# An antibody Fv against a cyanobacterial DNA polymerase beta domain

The binder covers a patch of two helices and their neighbouring loops on the DNA polymerase beta domain protein region from Cyanophyceae. The patch has a small hydrophobic centre and a rim of charged and polar side chains.

Target sequence: MKATVFKTNQSSLGNSMIDQRKILAEVKNFTQELYQDKLDKIILFGSRARGDYRQDSDVDILIVLKNDFHYSQEIEKTSDFIAKLSLNYDMVISRSFTNSFDYRNSKTPFFLNVRREGIIL

Starting Fv: VH: EVQLVQSGAEVKKPGESLKISCKGSGYTFTKYWIGWVRQMPGKGLEWMGYIMIKYDVSRYSEKFKVQVTISADKSISTAYLQWSSLKASDTAMYYCARLKYDKNSPPYIDVWGQGTLVTVSS VL: DIVMTQTPLSLSVTPGQPASISCRSSQSLLYSDGKNYLHWYLQKPGQSPQLLIYEASKRASGVPDRFSGSGSGTDFTLKISRVEAEDVGVYYCMQTYDEPYTFGQGTKVEIK

Predicted starting complex, target first:
């Protein structure tokens, strides 16, 4: 009886969903600790929120802060964590910031789509 | 009892390296941040930076960003402040500080270490 | 950086008399959550600093009620209603509104 070589067919979507869930949990926990009461919500958006992503698609995160902020400062505050997390999972993780007022009231296509398609963490 | 116990006083020469420690006890070490505060002789308090223990993420005041490294070892509940090359101007008292964080209050220092005196002289 | 300015820098008080220390920030420390990110510490001679007041007006556990904090936004005050000998030391305000966190210069309180 000849030995058959099995090619293990791992579900790349299943593995990507496990990594995505771990990434999102770590982002949520870190962001909540860093911003505490200043944080309104955290939203996954883009192709991964829609479900039409490729394996190498970015993980797109929108951080909604309750009040106004300086965008470049908030990017800098989160850069070390995002870099470490992206390296650990070998994935591109992108974050953006807005305030609660703009998130709720802006009529741009971006915010209309985020409110419709985004997944609140 | 919540405590932060720092390593002992140090006498060093310019150019030497140094790593001082801050051991936390009586609480869950990973649930708090550890900050470092400098007090130069006869001067006030200066915030140096902190570490988010759970995430191993350190952040620095710009003045200290290239001067020191802040790190921690979760397995022994210890935070560190480290210089690769000391200068005479690093002569100061160094305090570690626990930052209380919860959803119902701003961050603030609720516990201080006893301080580590670092003297750097030729 | 947020600049914290304390006045006076030195204060000599007769025992039993009140003392008042001012702390001014270069920008508002009042966030949209209604909280002031301003705290007060005392460093007694030869000791580490200790927490007195957090969130501008809340006394830390074990702090006598002769200590009170008030103010909002950019102007804050620490009051000692009746100064005692054990109250001598250097008082610091500290903001945690934004990084880097900053202290005032300190106010040295002495008994005359």
């Amino acid at each position: 009886m000849k030995a058959t070589v099995f090619k293990t067919n791992q579900s790349s979507l299943g593995n990507s969903m496990i990594d995505q869930r771990k990434i999102l949990a770590e982002v949520k926990n870190f962001t909540q600790e860093l911003y505490q009461d200043k944080l309104d919500k955290i939203i996954l958006f883009g192709s991964r929120a829609r479900g039409d992503y490729r394996q190498d698609s970015d993980v797109d995160i929108l951080i909604v802060l309750k009040n106004d902020f300086h965008y470049s400062q908030e990017i800098e505050k989160t850069s070390d964590f995002i870099a470490k997390l992206s390296l650990n999972y070998d994935m591109v993780i992108s974050r953006s910031f807005t305030n609660s007022f703009d998130y709720r009231n802006s009529k741009t296509p971006f915010f209309l789509n985020v409110r419709r398609e985004g997944i609140i963490l | 009892e919540v405590q932060l116990v720092q390593s002992g006083a140090e006498v060093k020469k310019p150019g030497e390296s140094l790593k001082i420690s801050c051991k936390g006890s009586g609480y869950t070490f990973t649930k708090y941040w550890i900050g470092w505060v400098r007090q130069m002789p006869g001067k006030g308090l200066e915030w140096m930076g902190y570490i988010m223990i759970k995430y191993d993420v350190s952040r620095y005041s710009e003045k200290f960003k290239v001067q020191v490294t802040i790190s921690a070892d979760k397995s022994i509940s210890t935070a560190y402040l480290q210089w690769s090359s000391l200068k005479a101007s690093d002569t100061a008292m160094y305090y570690c500080a626990r930052l209380k964080y919860d959803k119902n209050s701003p961050p603030y220092i609720d516990v201080w270490g006893q301080g580590t005196l670092v003297t750097v002289s030729s | 950086d947020i600049v914290m300015t304390q006045t006076p820098l030195s204060l000599s008080v007769t025992p039993g008399q009140p003392a008042s220390i001012s702390c001014r920030s270069s920008q508002s420390l009042l966030y949209s959550d209604g909280k002031n990110y301003l705290h007060w510490y005392l460093q007694k001679p030869g000791q580490s600093p200790q927490l007195l007041i957090y969130e501008a007006s809340k006394r830390a556990s074990g702090v006598p009620d002769r200590f009170s904090g008030s103010g909002s936004g950019t102007d804050f005050t620490l009051k000692i209603s009746r100064v005692e000998a054990e109250d001598v030391g250097v008082y610091y305000c500290m903001q945690t509104y934004d990084e880097p966190y900053t202290f005032g210069q300190g106010t040295k309180v002495e008994i005359k």

Residues are numbered sequentially along each chain, not by an antibody scheme. All structures and binding changes here are computed, and none is measured in the lab.

At the start, heavy W33, M52, Y55 and V57 cover target F30, E33, L34 and F81 on the helices. Heavy R59 and light D98 form salt bridges with target E76 and K77, respectively. CDR-H3 lies by target Q36, and CDR-L1 faces target loop residues D37, K38 and N67.

1. The first variant combines heavy I34L, K103F and I109L. Neither isoleucine has a steady contact with the target, and the lysine, in CDR-H3, only grazes target D37. With these swaps, the binder's predicted hold loosens sharply. No reliable pose emerges, so there are no new contacts to read, and the loss cannot be assigned to one swap. The start remains the working design.

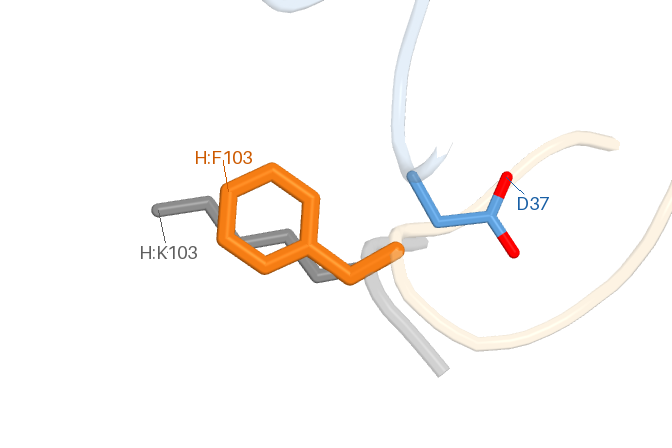
Heavy K103F beside target D37, with the old side chain gray, the new one orange and the target blue. In every panel, a dashed line is a polar contact in that particular model; the description keeps to bonds found in a majority of the models.

2. Heavy Y101I replaces a CDR-H3 tyrosine that rests against target Q36. The swap is expected to improve binding, and it enters the working design. Isoleucine rests on the same glutamine, so the contacts do not explain the gain. A smaller aliphatic side chain may simply fit this spot more easily.

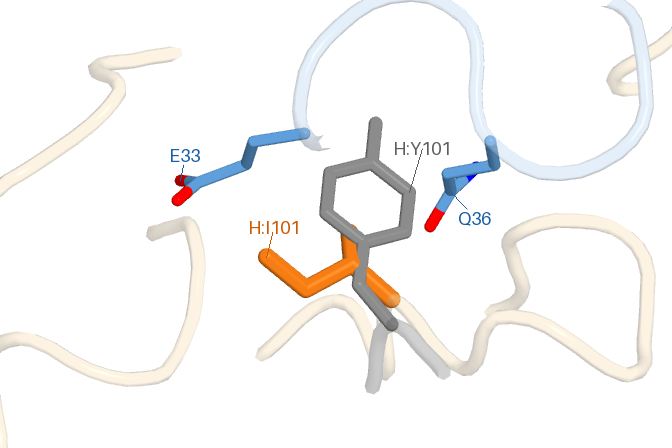
Heavy Y101I with target E33 and Q36.

3. Heavy V57A trims a CDR-H2 valine that sits against target F81. This variant is predicted to bind far less strongly. Its placement on the target is uncertain, but losing two methyl groups plausibly leaves a gap beside the hydrophobic centre.

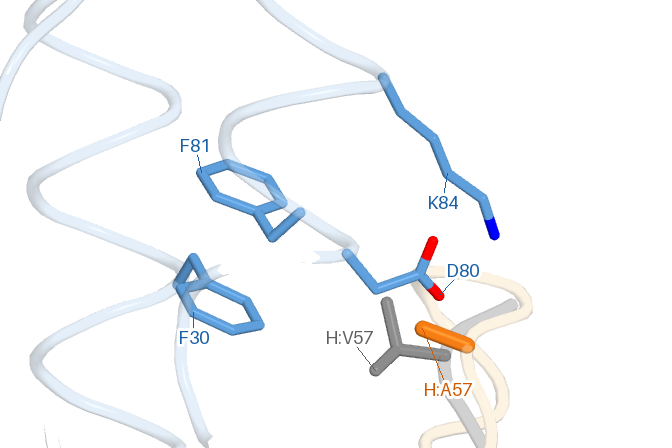
Heavy V57A laid onto the earlier design's pose, with target F30, D80, F81 and K84.

4. Heavy V57W puts a large indole in place of the same valine on target F81. Against the working design, it loses heavily on predicted affinity, with no dependable pose. Since alanine and tryptophan both do badly, the site probably calls for something close to valine's size.

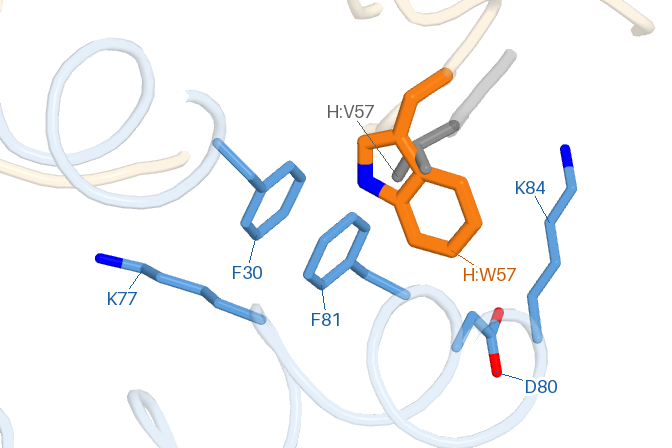
Heavy V57W among target F30, K77, D80, F81 and K84.

5. Heavy I101Y and P107I come together with light E99V. The isoleucine lies against target Q36, the proline brushes that same residue, and the CDR-L3 glutamate leans on target K77. If tested, this variant is expected to come out far behind the working design. The complex cannot be modelled with confidence. Restoring tyrosine undoes an earlier gain and may account for part of the drop, but the shares of the three swaps are unknown.

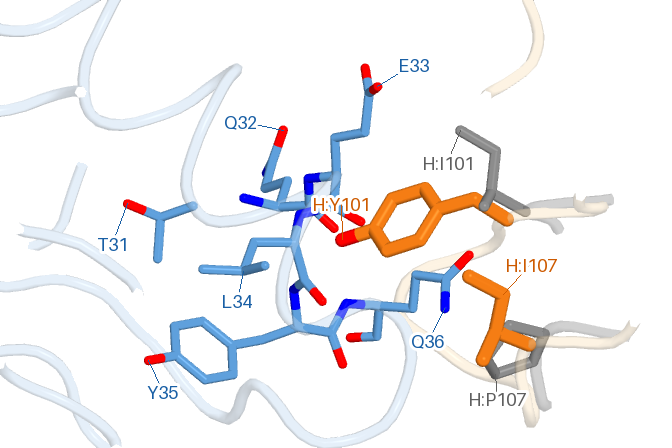
Heavy I101Y and P107I laid onto the earlier design's pose, with target T31 through Q36.

6. Heavy S58K changes a CDR-H2 serine in marginal contact with target D80. With lysine there, the modelled hold is essentially unchanged, and serine stays. The new positive charge lands near target K84, and heavy R59 loses its salt bridge to target E76. Both look unfavorable, but solvent may soften such charge effects at the rim.

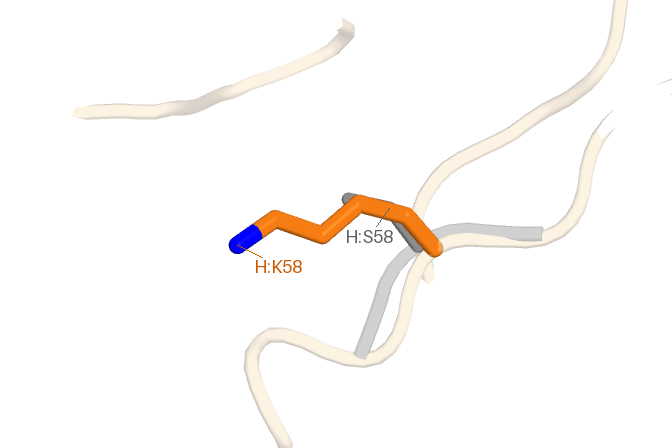
Close-up of heavy S58K.

7. Heavy K103N alters only the lysine that skims target D37. The swap is expected to weaken binding greatly. It gives no trustworthy pose, and so faint an original contact hardly explains the loss. The lysine may offer longer-range attraction to the aspartate or support the shape of CDR-H3. Either would also fit the first variant, which has phenylalanine here.

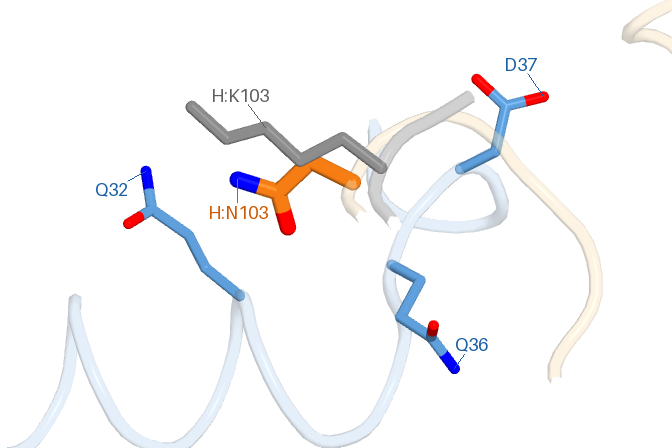
Heavy K103N with target Q32, Q36 and D37.

8. Light S32T adds a methyl group to a CDR-L1 serine lying against target N67. The variant is predicted to bind about as strongly and is not carried forward. Threonine keeps the contact, while heavy V57 picks up one with target D80. Either small hydroxyl side chain seems to serve.

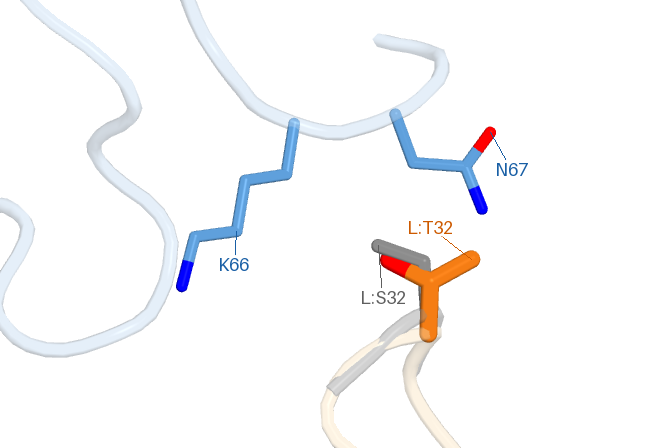
Light S32T beside target K66 and N67.

9. Heavy P107R replaces the CDR-H3 proline at the edge of target Q36. It ties with the working design on computed affinity, so proline stays. Arginine hydrogen-bonds to the backbone of target E33 and L34, and both bonds to and lies along target Q36. Other contacts form too, but heavy Y55 no longer packs against target E33, nor heavy I101 against target Q36. The gains and losses may cancel.

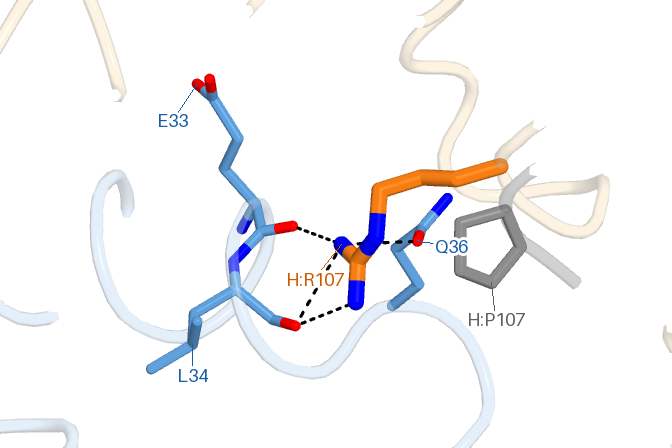
Heavy P107R with target E33, L34 and Q36.

10. Light Y31N removes a CDR-L1 ring that lies across target K38 and N67 and hydrogen-bonds to the latter's backbone. The prediction is that it would come out ahead in a test, and it becomes the working design. Asparagine hydrogen-bonds to target D37, while light K35 loses its salt bridge to that aspartate and light Y37 eases off target K38. The new bond, or relief from a bulky ring, may outweigh those losses.

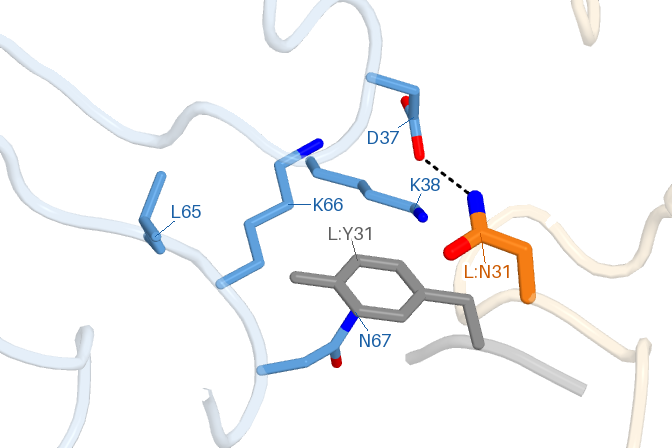
Light Y31N with target D37, K38, L65, K66 and N67.

11. Heavy P107A puts alanine in place of the proline that just reaches target Q36. With this swap, the predicted hold loosens. The alanine backbone hydrogen-bonds to that glutamine, and among other shifts, light N31 trades its bond with target D37 for one with target N67. Alanine perhaps gives up proline's stiffness without the compensating reach of arginine.

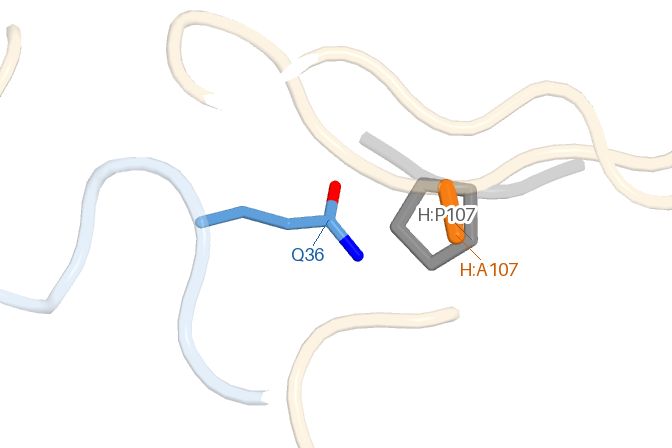
Heavy P107A beside target Q36.

12. Light Y37N shortens a CDR-L1 tyrosine that now only grazes target D37 and K38. It is expected to leave binding much as it is, and tyrosine is retained. Asparagine makes no lasting contact, while light Y97 settles against target K38. The ring apparently contributes little in this setting.

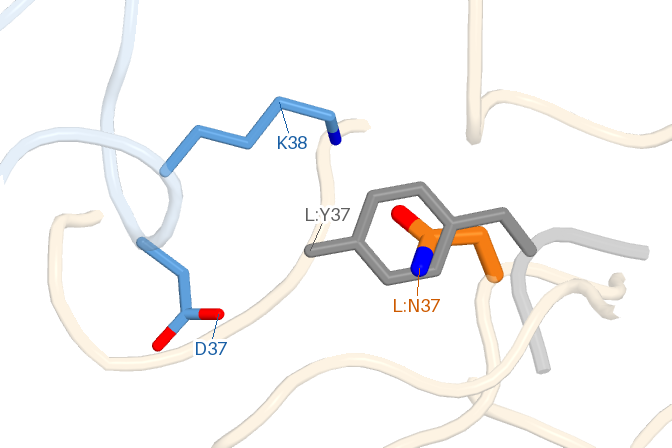
Light Y37N with target D37 and K38.

13. Heavy S105T and P107H are combined with light E99W. Both old heavy residues brush target Q36, and the glutamate now has only glancing contact with target L34 and K77. The variant is predicted to bind much less strongly, and its pose is unresolved. Added bulk may crowd the two CDR3 loops, though no single swap can be blamed.

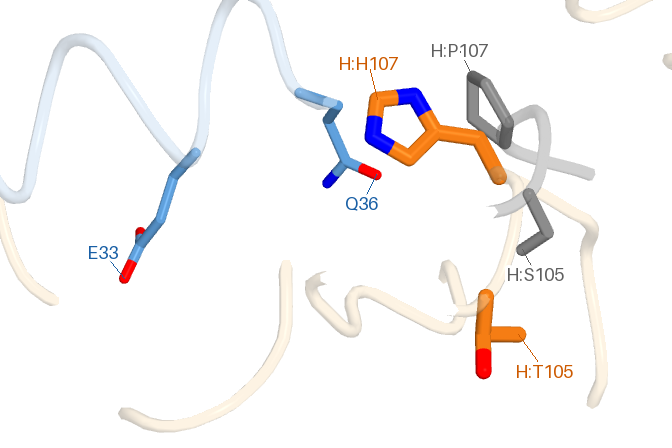
Heavy P107H and S105T with target E33 and Q36.

14. Heavy Y55W is combined with light N31L and D33S. The CDR-H2 tyrosine covers target N29, F30, E33 and F81, hydrogen-bonding to the backbone of the first two. Light N31 bonds to target D37, and light D33 presses against that same like-charged residue. The variant wins on predicted affinity and takes over as the working design. Tryptophan spreads over target E26, N29, F30 and F81 and hydrogen-bonds to target E33, although heavy V57 loses contact with target F81. Leucine nestles among target D37, K38, K66 and N67, and serine hydrogen-bonds to target D37. Heavy K103 and P107 engage the target loop more closely, and light Y37 returns to target K38. Broader packing and relief of charge repulsion are both plausible causes, but the swaps are not tried separately.

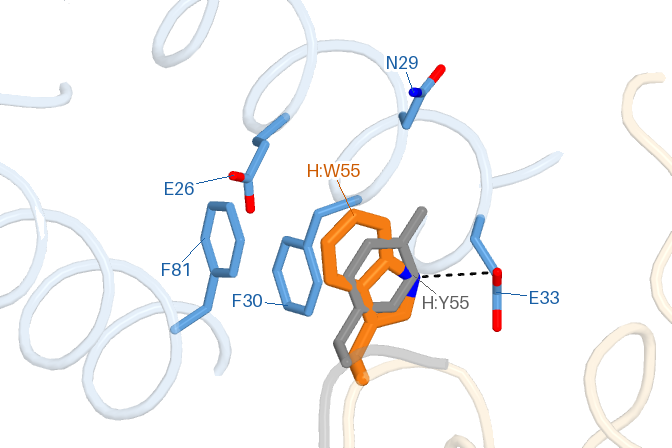
Heavy Y55W with target E26, N29, F30, E33 and F81.

15. Light Y37D replaces the tyrosine that is once more resting on target K38. If tested, it is expected to fall behind the working design. The aspartate finds no steady partner, and light L31 loses touch with target K66 and N67, though CDR-H3 gains contacts. Asparagine is tolerated here in an earlier background, so the cost may come from placing an acid near target D37, or from removing a ring that is now engaged.

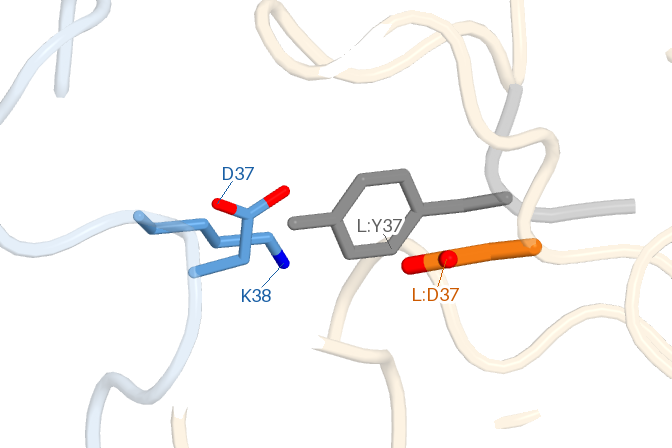
Light Y37D with target D37 and K38.

16. Heavy D102H changes a CDR-H3 aspartate on the fringe of target Q36 and D37. With histidine, the computed hold is about the same, and the swap is not kept. The new side chain is just as peripheral, which probably explains the indifference.

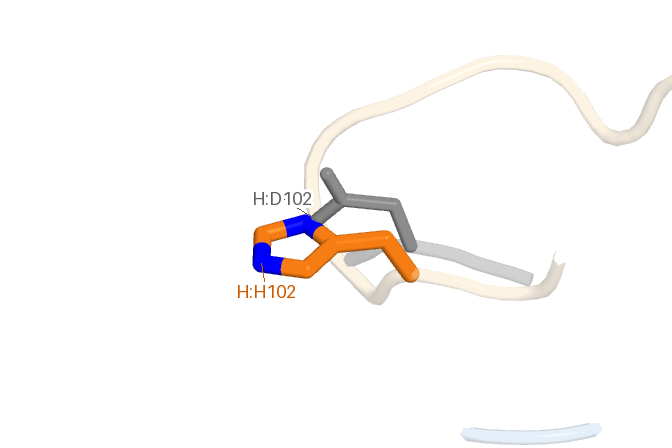
Close-up of heavy D102H.

The best design is variant 14, which differs from the start by heavy Y55W and Y101I and light Y31L and D33S. It is predicted to bind far better than the start, with a confidently modelled interface.

Final Fv: VH: EVQLVQSGAEVKKPGESLKISCKGSGYTFTKYWIGWVRQMPGKGLEWMGYIMIKWDVSRYSEKFKVQVTISADKSISTAYLQWSSLKASDTAMYYCARLKIDKNSPPYIDVWGQGTLVTVSS VL: DIVMTQTPLSLSVTPGQPASISCRSSQSLLLSSGKNYLHWYLQKPGQSPQLLIYEASKRASGVPDRFSGSGSGTDFTLKISRVEAEDVGVYYCMQTYDEPYTFGQGTKVEIK

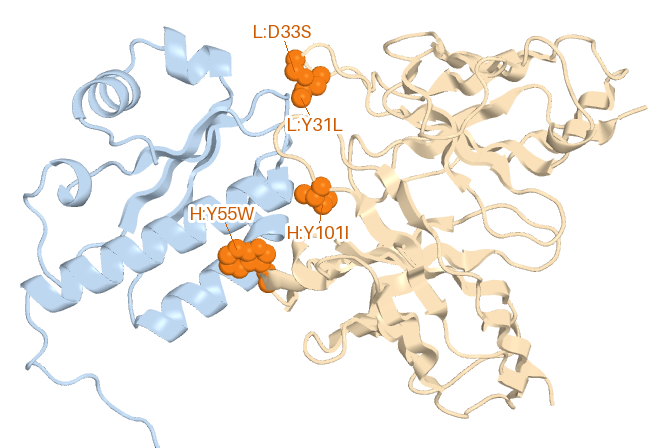
The whole final complex, with the target pale blue, the binder pale orange and side chains that differ from the start as orange spheres.

On the helices, the predictions favor aromatic and hydrophobic cover for target F30, L34 and F81, supplied by heavy W33, M52 and W55, with both tryptophans hydrogen-bonding to target E33. Valine is preferred to a much smaller or larger residue at heavy 57. At the rim, heavy R59 and light D98 complement target E76 and K77, though neither is varied.

On the loops, they favor isoleucine over tyrosine at heavy 101, against target Q36, with lysine kept at heavy 103 and proline or arginine at heavy 107. Around target D37 and K38, the best combination has leucine at light 31, a small neutral hydrogen-bond donor at light 33 and tyrosine at light 37, with the first two supported only jointly with heavy W55. They argue against acidic CDR-L1 side chains near target D37, and against assuming that extra hydrogen bonds alone make a better design.